Side-chain replacements in a nanobody against UDP-glycosyltransferase 89B1

The target was UDP-glycosyltransferase 89B1 from Morella rubra, modeled with this sequence: MSMTTATGVHILVYPYPTSGHIIPLLDLTQRLLIRGLTVTVLVTPDNLPLLEPYLSTHPSSLKQLVLPARSPAISFPPLKRIVSNIRAFRDLHYPMLLQWFQSQSSPPIAIVSDILLAWTRHLASELGVPRIVFCPCSAFALSVGFSMGSDPQEPDDPEDMNFQVSFPRIPKSQVYPWWQIPLHVRYFRGDPDKEFFMSNLLDNAANWGFCLTRSSSWSACTLTI

The binder was a nanobody (VHH) with this starting sequence: QVQLQESGGGLVQAGGSLRLSCAASGRTPNFNSMGWYRQAPGKERELVATISRDGFPYYADSVRGRFTIARDNAKNTVYLQMNSLNPEDTAVYYCNAVTRRLGEIRINQYWGQGTQVTVSS

The predicted pose of the binder on its target:
Amino acid sequence: MSMTTATGVHILVYPYPTSGHIIPLLDLTQRLLIRGLTVTVLVTPDNLPLLEPYLSTHPSSLKQLVLPARSPAISFPPLKRIVSNIRAFRDLHYPMLLQWFQSQSSPPIAIVSDILLAWTRHLASELGVPRIVFCPCSAFALSVGFSMGSDPQEPDDPEDMNFQVSFPRIPKSQVYPWWQIPLHVRYFRGDPDKEFFMSNLLDNAANWGFCLTRSSSWSACTLTI
Amino acid sequence: QVQLQESGGGLVQAGGSLRLSCAASGRTPNFNSMGWYRQAPGKERELVATISRDGFPYYADSVRGRFTIARDNAKNTVYLQMNSLNPEDTAVYYCNAVTRRLGEIRINQYWGQGTQVTVSS
């Protein structure tokens, strides 16, 4: 069976540079390559070994863009490290990506970038390309995050782990006990790192669409309004 | 046939302010981005600030909090308000505009001729 190829279509794929985000995004990348697309994957040097097997398999259609990492001064707590990394990648990679796009004879016509890298929507807007959000999480988990970020539900007693939270606007949602609610959405107001993380999450709402994963496989891509 | 013309450069004392303007003329497209780069003697041209047609700005670390970029789409004009200037801001400032026309693969760039900003100590 032959597939119709999308001639002249080049996609930039930009994972958050940890294996937990890179590996699921490489699964998406392989599906794009099978469809006949040209894909450039952005990696930092420490993560290049994760890409190398795919480069060997797809030598003409898969390309690498290796950009430097800034070593974080902050290794703990984990949320502060993540927030620090997001800022560092923005400050370091934004001008490099602008220059890289401008130097290409056939630059990408779309950016698929990790949900943690919401700042790339501004880059995409400047370059006249759509941004598609990649999230290595379920559509339900993402919807809970958006709902709690916009309209927090919190028990008065912090020890009430069975406080019931409902999401009437999420299809097929149930009532969930507090212990099931992700930690980063709990009591986030007044905490600078949680506020930055939630603001970054909510900034993804103005994108062309989302690509989400279910367990170990892809389930859907949707267009953003 | 697009031309970008900078204005507002000059000499200013450290701590002072300047406002740069850049107007596009000719058969101007609806630019995806307008912005400012700078080049000091003996250094590479570097990004200062950009702003998309939707009004979303980006600033280099060295100017964040001191410089403000703004855009008037109706006039095809971009502005850079530069506050708290220091001698390290001394450079030729170049206006830049970027577009990708519908159906084209390539990104088109347009550059101004530059305006000198000199900050004395």
């Amino acid at each position: 069976m032959s597939m119709t190829t999308a001639t002249g279509v080049h996609i930039l794929v930009y994972p958050y540079p940890t294996s937990g985000h890179i590996i699921p995004l490489l699964d998406l990348t392989q599906r794009l390559l099978i469809r006949g697309l040209t894909v450039t994957v952005l990696v930092t040097p420490d993560n290049l070994p994760l890409l190398e097997p795919y480069l060997s398999t797809h030598p003409s259609s898969l390309k690498q863009l290796v950009l430097p990492a800034r070593s974080p001064a902050i290794s703990f707590p984990p949320l502060k490290r993540i927030v620090s990394n997001i800022r560092a990648f923005r400050d370091l990679h934004y001008p490099m990506l602008l220059q890289w796009f401008q130097s290409q004879s056939s630059p990408p016509i779309a950016i698929v970038s990790d949900i943690l890298l919401a700042w790339t929507r501004h880059l995409a807007s400047e370059l006249g390309v759509p941004r598609i959000v990649f999230c290595p999480c379920s559509a339900f988990a993402l919807s809970v995050g958006f709902s709690m970020g916009s309209d927090p539900q919190e028990p008065d007693d912090p020890e009430d782990m069975n406080f019931q939270v409902s999401f009437p606007r999420i299809p097929k949602s149930q009532v969930y006990p507090w212990w099931q609610i992700p930690l980063h959405v709990r009591y986030f107001r007044g905490d600078p790192d949680k506020e930055f993380f939630m603001s970054n999450l909510l900034d993804n709402a103005a994108n062309w669409g989302f690509c989400l994963t279910r367990s170990s496989s892809w389930s859907a891509c949707t267009l953003t309004i | 046939q697009v031309q970008l013309q900078e204005s507002g450069g000059g000499l200013v004392q450290a701590g002072g302010s300047l406002r740069l303007s850049c107007a596009a003329s000719g058969r101007t497209p609806n630019f995806n981005s307008m912005g400012w780069y700078r080049q000091a003697p003996g250094k590479e041209r570097e990004l200062v600030a950009t702003i998309s047609r939707d009004g979303f700005p980006y600033y280099a670390d060295s100017v964040r909090g001191r410089f403000t970029i703004a855009r008037d789409n109706a006039k095809n004009t971009v502005y850079l308000q530069m506050n708290s200037l220091n001698p390290e801001d001394t450079a030729v400032y170049y206006c830049n505009a970027v577009t990708r026309r519908l159906g084209e693969i390539r990104i088109n760039q347009y550059w101004g001729q530059g305006t000198q900003v000199t900050v004395s100590s």

Residues are numbered sequentially along each chain, without an antibody numbering scheme. All structures and binding outcomes were computed, and none was tested by experiment.

In the starting model, the site centered on two helical stretches of the target, Arg90 to Gln102 and Arg121 to Leu127, and their adjoining loops. Binder Ser33 (CDR1) and Thr50 (CDR2) met target Glu126, while the aromatic CDR2 residues Phe56 and Tyr58 rested against the helices. CDR3 reached target Phe101, Gln102 and the loop from Ser106 to Ile109. Each variant was made from, and compared with, the best binder so far, called the parent sequence.

1. The Asn32→Tyr/Ile51→Met variant was predicted to bind far worse than the parent sequence. Binder Asn32 had only grazed target Ser125, Glu126 and Gly128, and binder Ile51 had scarcely reached Glu126. The variant could not be placed reliably on the target. Such marginal contacts did not explain the loss, and neither replacement could be blamed alone.

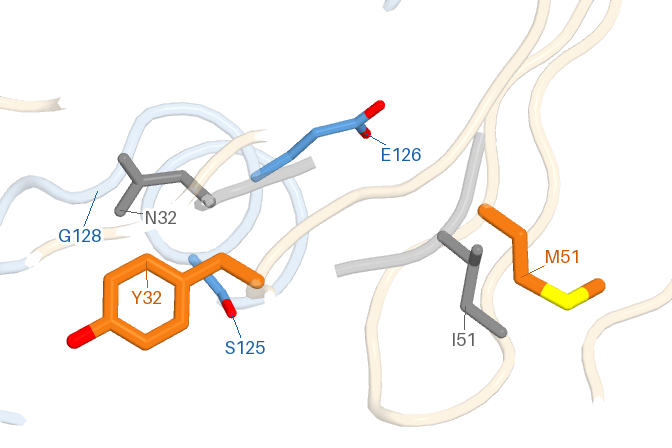
Asn32→Tyr/Ile51→Met beside target Ser125, Glu126 and Gly128, with old side chains in gray, new ones in orange and target residues in blue. The close-ups each come from a single predicted structure, whose polar contacts are dashed; a bond that most other predictions lack is treated as absent in the text.

2. With Phe56→Tyr, the modeled binder bound more weakly than the parent sequence. The phenyl ring had lain against target Arg121 and His122, and adding a hydroxyl left the binding geometry uncertain. The polar group may have been difficult to accommodate there without a hydrogen-bond partner.

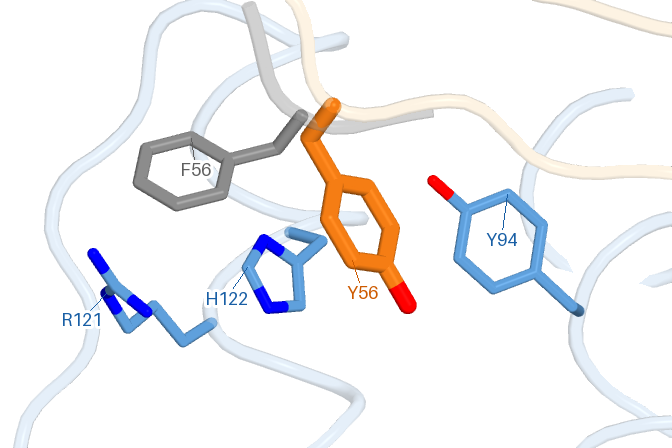
Phe56→Tyr with target Tyr94, Arg121 and His122.

3. For Arg100→Phe, the prediction was, in short, far worse. This CDR3 arginine had formed a hydrogen bond to the backbone of target Pro108 and rested on Ile109. Phenylalanine cannot donate that bond, which may explain why no dependable bound arrangement emerged.

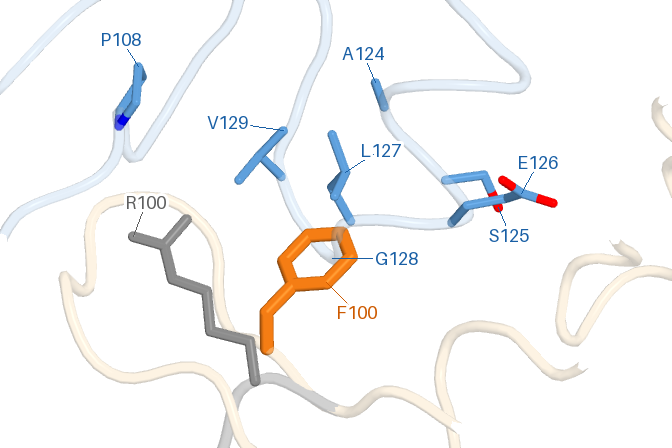
Arg100→Phe, overlaid on the parent's pose, with target Pro108 and Ala124 through Val129.

4. Carrying Ser33→His/Ile107→Met, the nanobody was expected to be a much weaker binder than the parent sequence. Binder Ser33 had sat against target Glu126, and binder Ile107 against target Phe101 and Pro107. The new contacts could not be assigned with confidence. Histidine may have crowded the glutamate, but its effect was not separable from that of methionine.

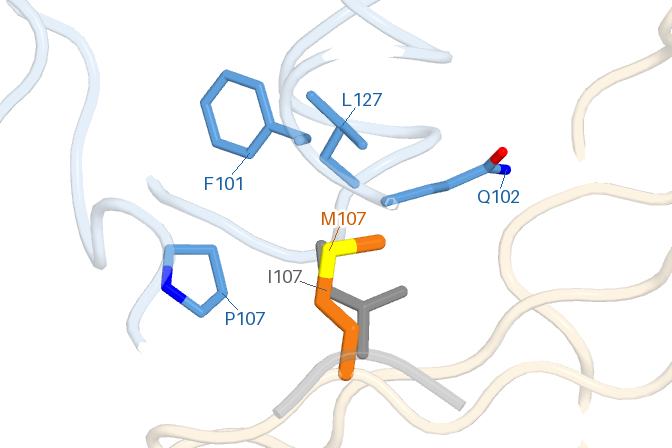
Ile107→Met with target Phe101, Gln102, Pro107 and Leu127.

5. The Ser52→Gly variant was judged better in predicted binding and became the parent sequence. The CDR2 serine had brushed target Ser125 and Glu126, and glycine kept only a faint contact with Glu126. Nearby, however, binder Asp54 gained a hydrogen bond to target His122. Glycine permits backbone conformations unfavorable to other residues, so it may have let the loop settle into that interaction.

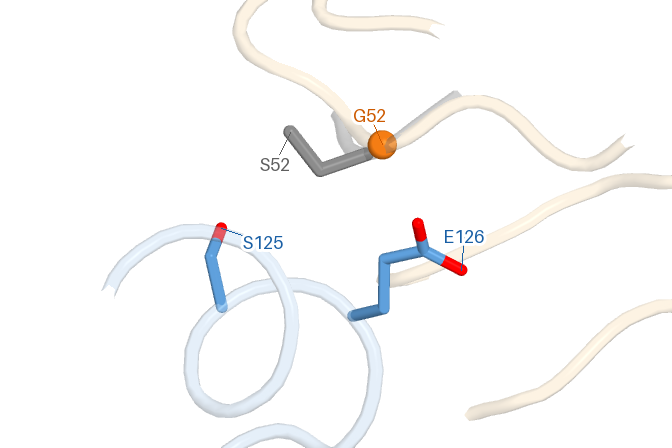
Ser52→Gly with target Ser125 and Glu126.

6. With Ser33→Asn, computed binding was far weaker than that of the parent sequence. In this parent, binder Ser33 both pressed against target Glu126 and formed a hydrogen bond with it, whereas the variant had no well-defined placement. Asparagine can also donate hydrogen bonds, so size or geometry was a likelier problem than polarity.

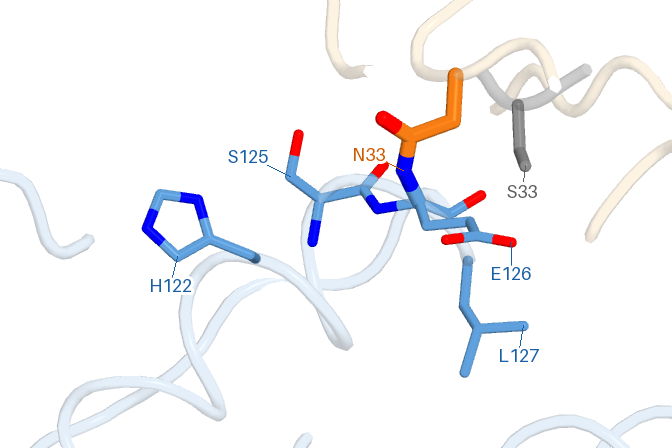
Ser33→Asn with target His122, Ser125, Glu126 and Leu127.

7. The predicted effect of Asp54→Leu could be summed up as a large loss. Leucine removed the CDR2 carboxylate available for hydrogen bonding to target His122, and no trustworthy complex was obtained. Because the two side chains branch similarly, the result suggested that polar chemistry mattered here.

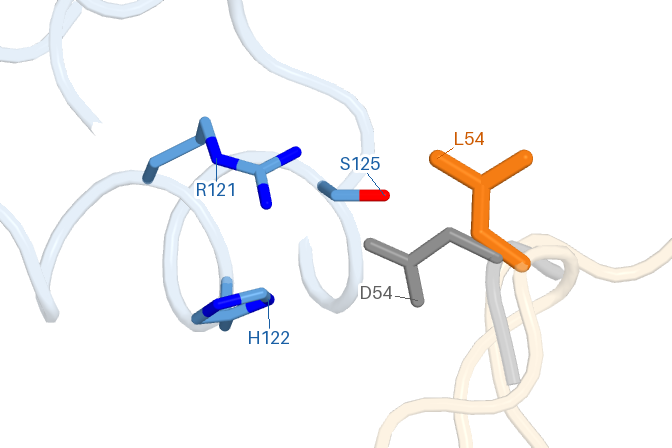
Asp54→Leu with target Arg121, His122 and Ser125.

8. Carrying Ser33→Asp/Ile105→Met, the nanobody was predicted to be far weaker than the parent sequence. Aspartate replaced the serine bonded to target Glu126, while binder Ile105 had only skimmed target Ser106 and Pro107. Repulsion between two carboxylates was a plausible cause, although the variant's placement was uncertain and methionine could have contributed.

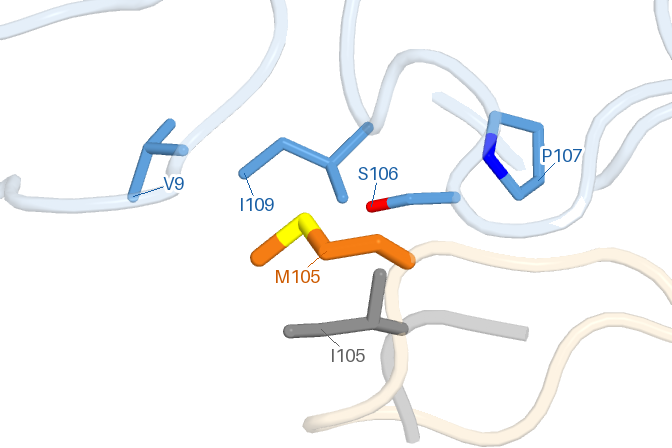
Ile105→Met, overlaid on the parent's pose, with target Val9, Ser106, Pro107 and Ile109.

9. The Ile107→Leu variant had better predicted binding than the parent sequence and was carried forward. Isoleucine at this CDR3 position had contacted target Phe101 and Pro107. Leucine retained Phe101 and exchanged Pro107 for Gln102 and Leu127. Moving the branch point one carbon outward apparently fitted the same hydrophobic volume more closely between the two target helices.

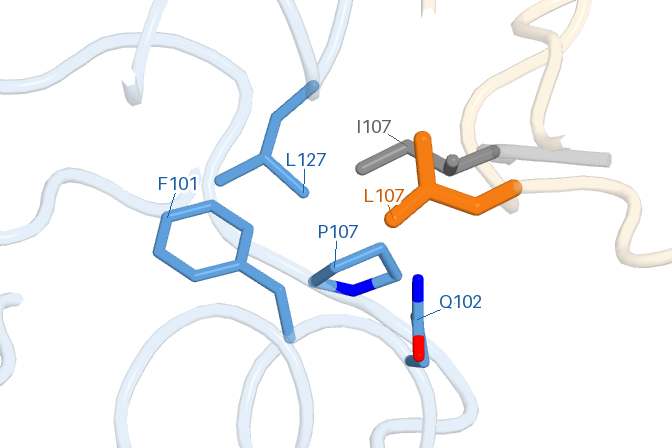
Ile107→Leu with target Phe101, Gln102, Pro107 and Leu127.

10. With Ser33→Tyr/Asp54→Gly, the modeled binder bound far more weakly than the parent sequence. The original residues had formed hydrogen bonds to target Glu126 and His122, respectively, and no reliable arrangement was found without them. Tyrosine's bulk, the missing carboxylate or both could have been responsible.

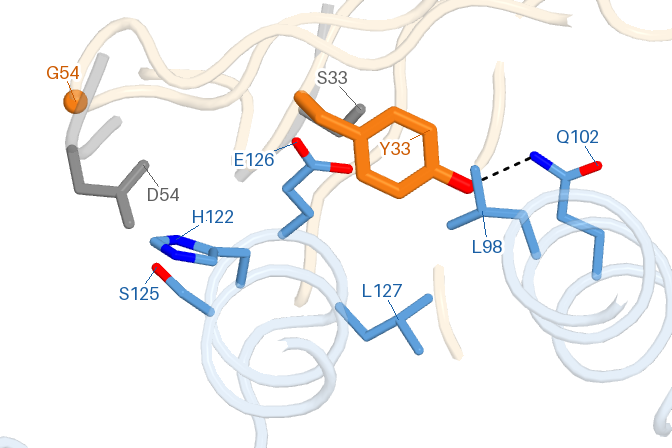
Ser33→Tyr/Asp54→Gly with target Leu98, Gln102, His122, Ser125, Glu126 and Leu127.

11. For Val98→Leu/Ile105→Arg, the prediction was, in a word, better, and both CDR3 replacements entered the parent sequence. Binder Val98 had hardly reached target Gln102 and Glu126, whereas the longer leucine lay against Gln102. Binder Arg105 traded isoleucine's glancing contacts with target Ser106 and Pro107 for a hydrogen bond to the backbone of Gly8. Binder Tyr37 also gained a hydrogen bond to target Gln102, and binder Gln109 gained one to that residue's backbone. Greater reach may have helped at either position, but the credit could not be divided.

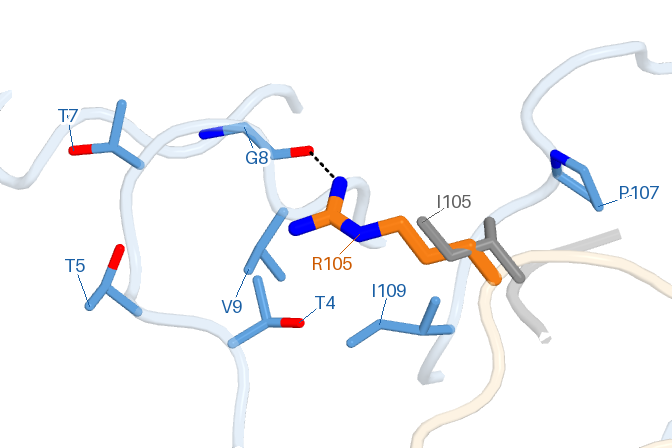
Ile105→Arg with target Thr4, Thr5, Thr7, Gly8, Val9, Pro107 and Ile109.

12. Carrying Ser33→Gly, the nanobody was expected to bind about as well as the parent sequence, which was retained. Serine's contacts with target Glu126 gave way to a hydrogen bond between the two backbones, and binder Arg100 gained one to the backbone of target Leu127. These bonds may have offset the loss, suggesting that position 33 needed a small residue more than a hydroxyl.

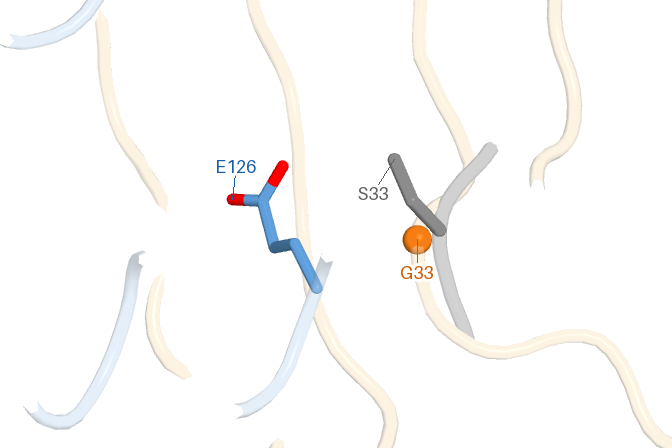
Ser33→Gly with target Glu126.

13. The Tyr58→Phe variant was judged roughly equivalent in predicted binding and was not adopted. Tyrosine had formed a hydrogen bond to the backbone of target Asp91 while resting on Tyr94 and Pro95. Phenylalanine lost the bond but kept those ring contacts and also lay against target Arg90 and Asp91. The ring therefore seemed to matter more than its hydroxyl.

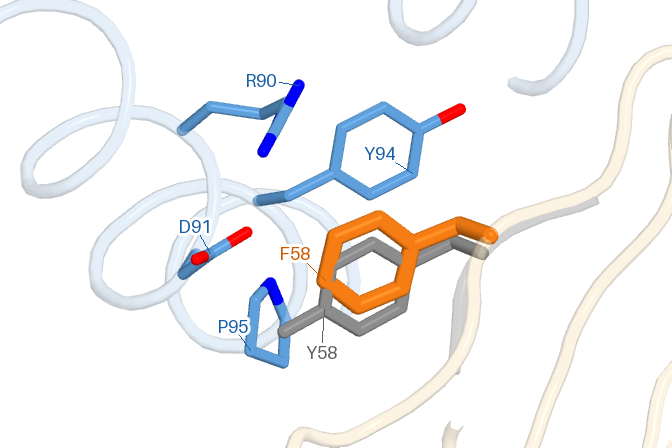
Tyr58→Phe with target Arg90, Asp91, Tyr94 and Pro95.

14. With Leu102→Pro, the modeled binder bound about as strongly as the parent sequence, which remained unchanged. The CDR3 leucine had lightly touched target Pro130, and proline made no consistent contact. Binder Arg100 gained a hydrogen bond to the backbone of target Leu127 without evident net benefit. Binder position 102 appeared to be peripheral.

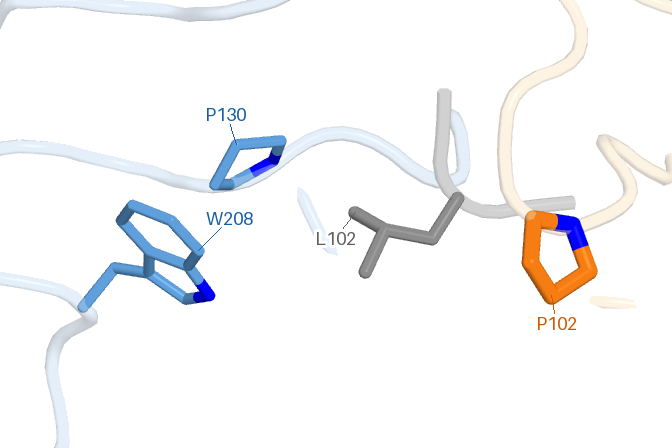
Leu102→Pro with target Pro130 and Trp208.

The best design overall carried Ser52→Gly/Val98→Leu/Ile105→Arg/Ile107→Leu. It was predicted to bind far better than the starting nanobody, and its interface was modeled with confidence.

Its sequence was: QVQLQESGGGLVQAGGSLRLSCAASGRTPNFNSMGWYRQAPGKERELVATIGRDGFPYYADSVRGRFTIARDNAKNTVYLQMNSLNPEDTAVYYCNALTRRLGERRLNQYWGQGTQVTVSS

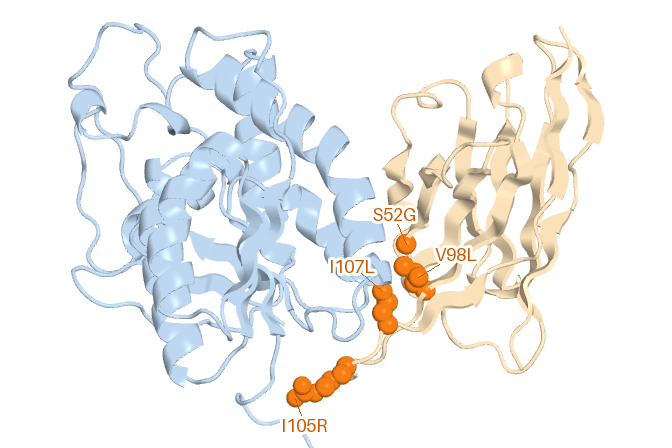
The whole final complex, with the target in pale blue, the binder in pale orange and side chains that differ from the start as orange spheres.

Around target Glu126 and His122, the predictions favored a compact binder surface: serine or glycine at 33, glycine at 52, a hydrogen-bonding aspartate at 54 and phenylalanine at 56. Either tyrosine or phenylalanine at binder position 58 covered target Tyr94 and Pro95. Binder Thr50 bonded to target Glu126 and binder Arg64 formed a salt bridge with target Asp91, although neither was varied.

In CDR3, the predictions favored leucine at 107 against target Phe101 and Leu127, and arginine at 100 to bond with the target's loop backbone. Binder Leu98 and Arg105, reaching target Gln102 and Gly8, were supported only as a pair. The predictions argued against residues larger than serine at binder position 33, though only asparagine was tried alone, and against an added hydroxyl at 56 or hydrophobic replacements for the hydrogen-bonding side chains at 54 and 100.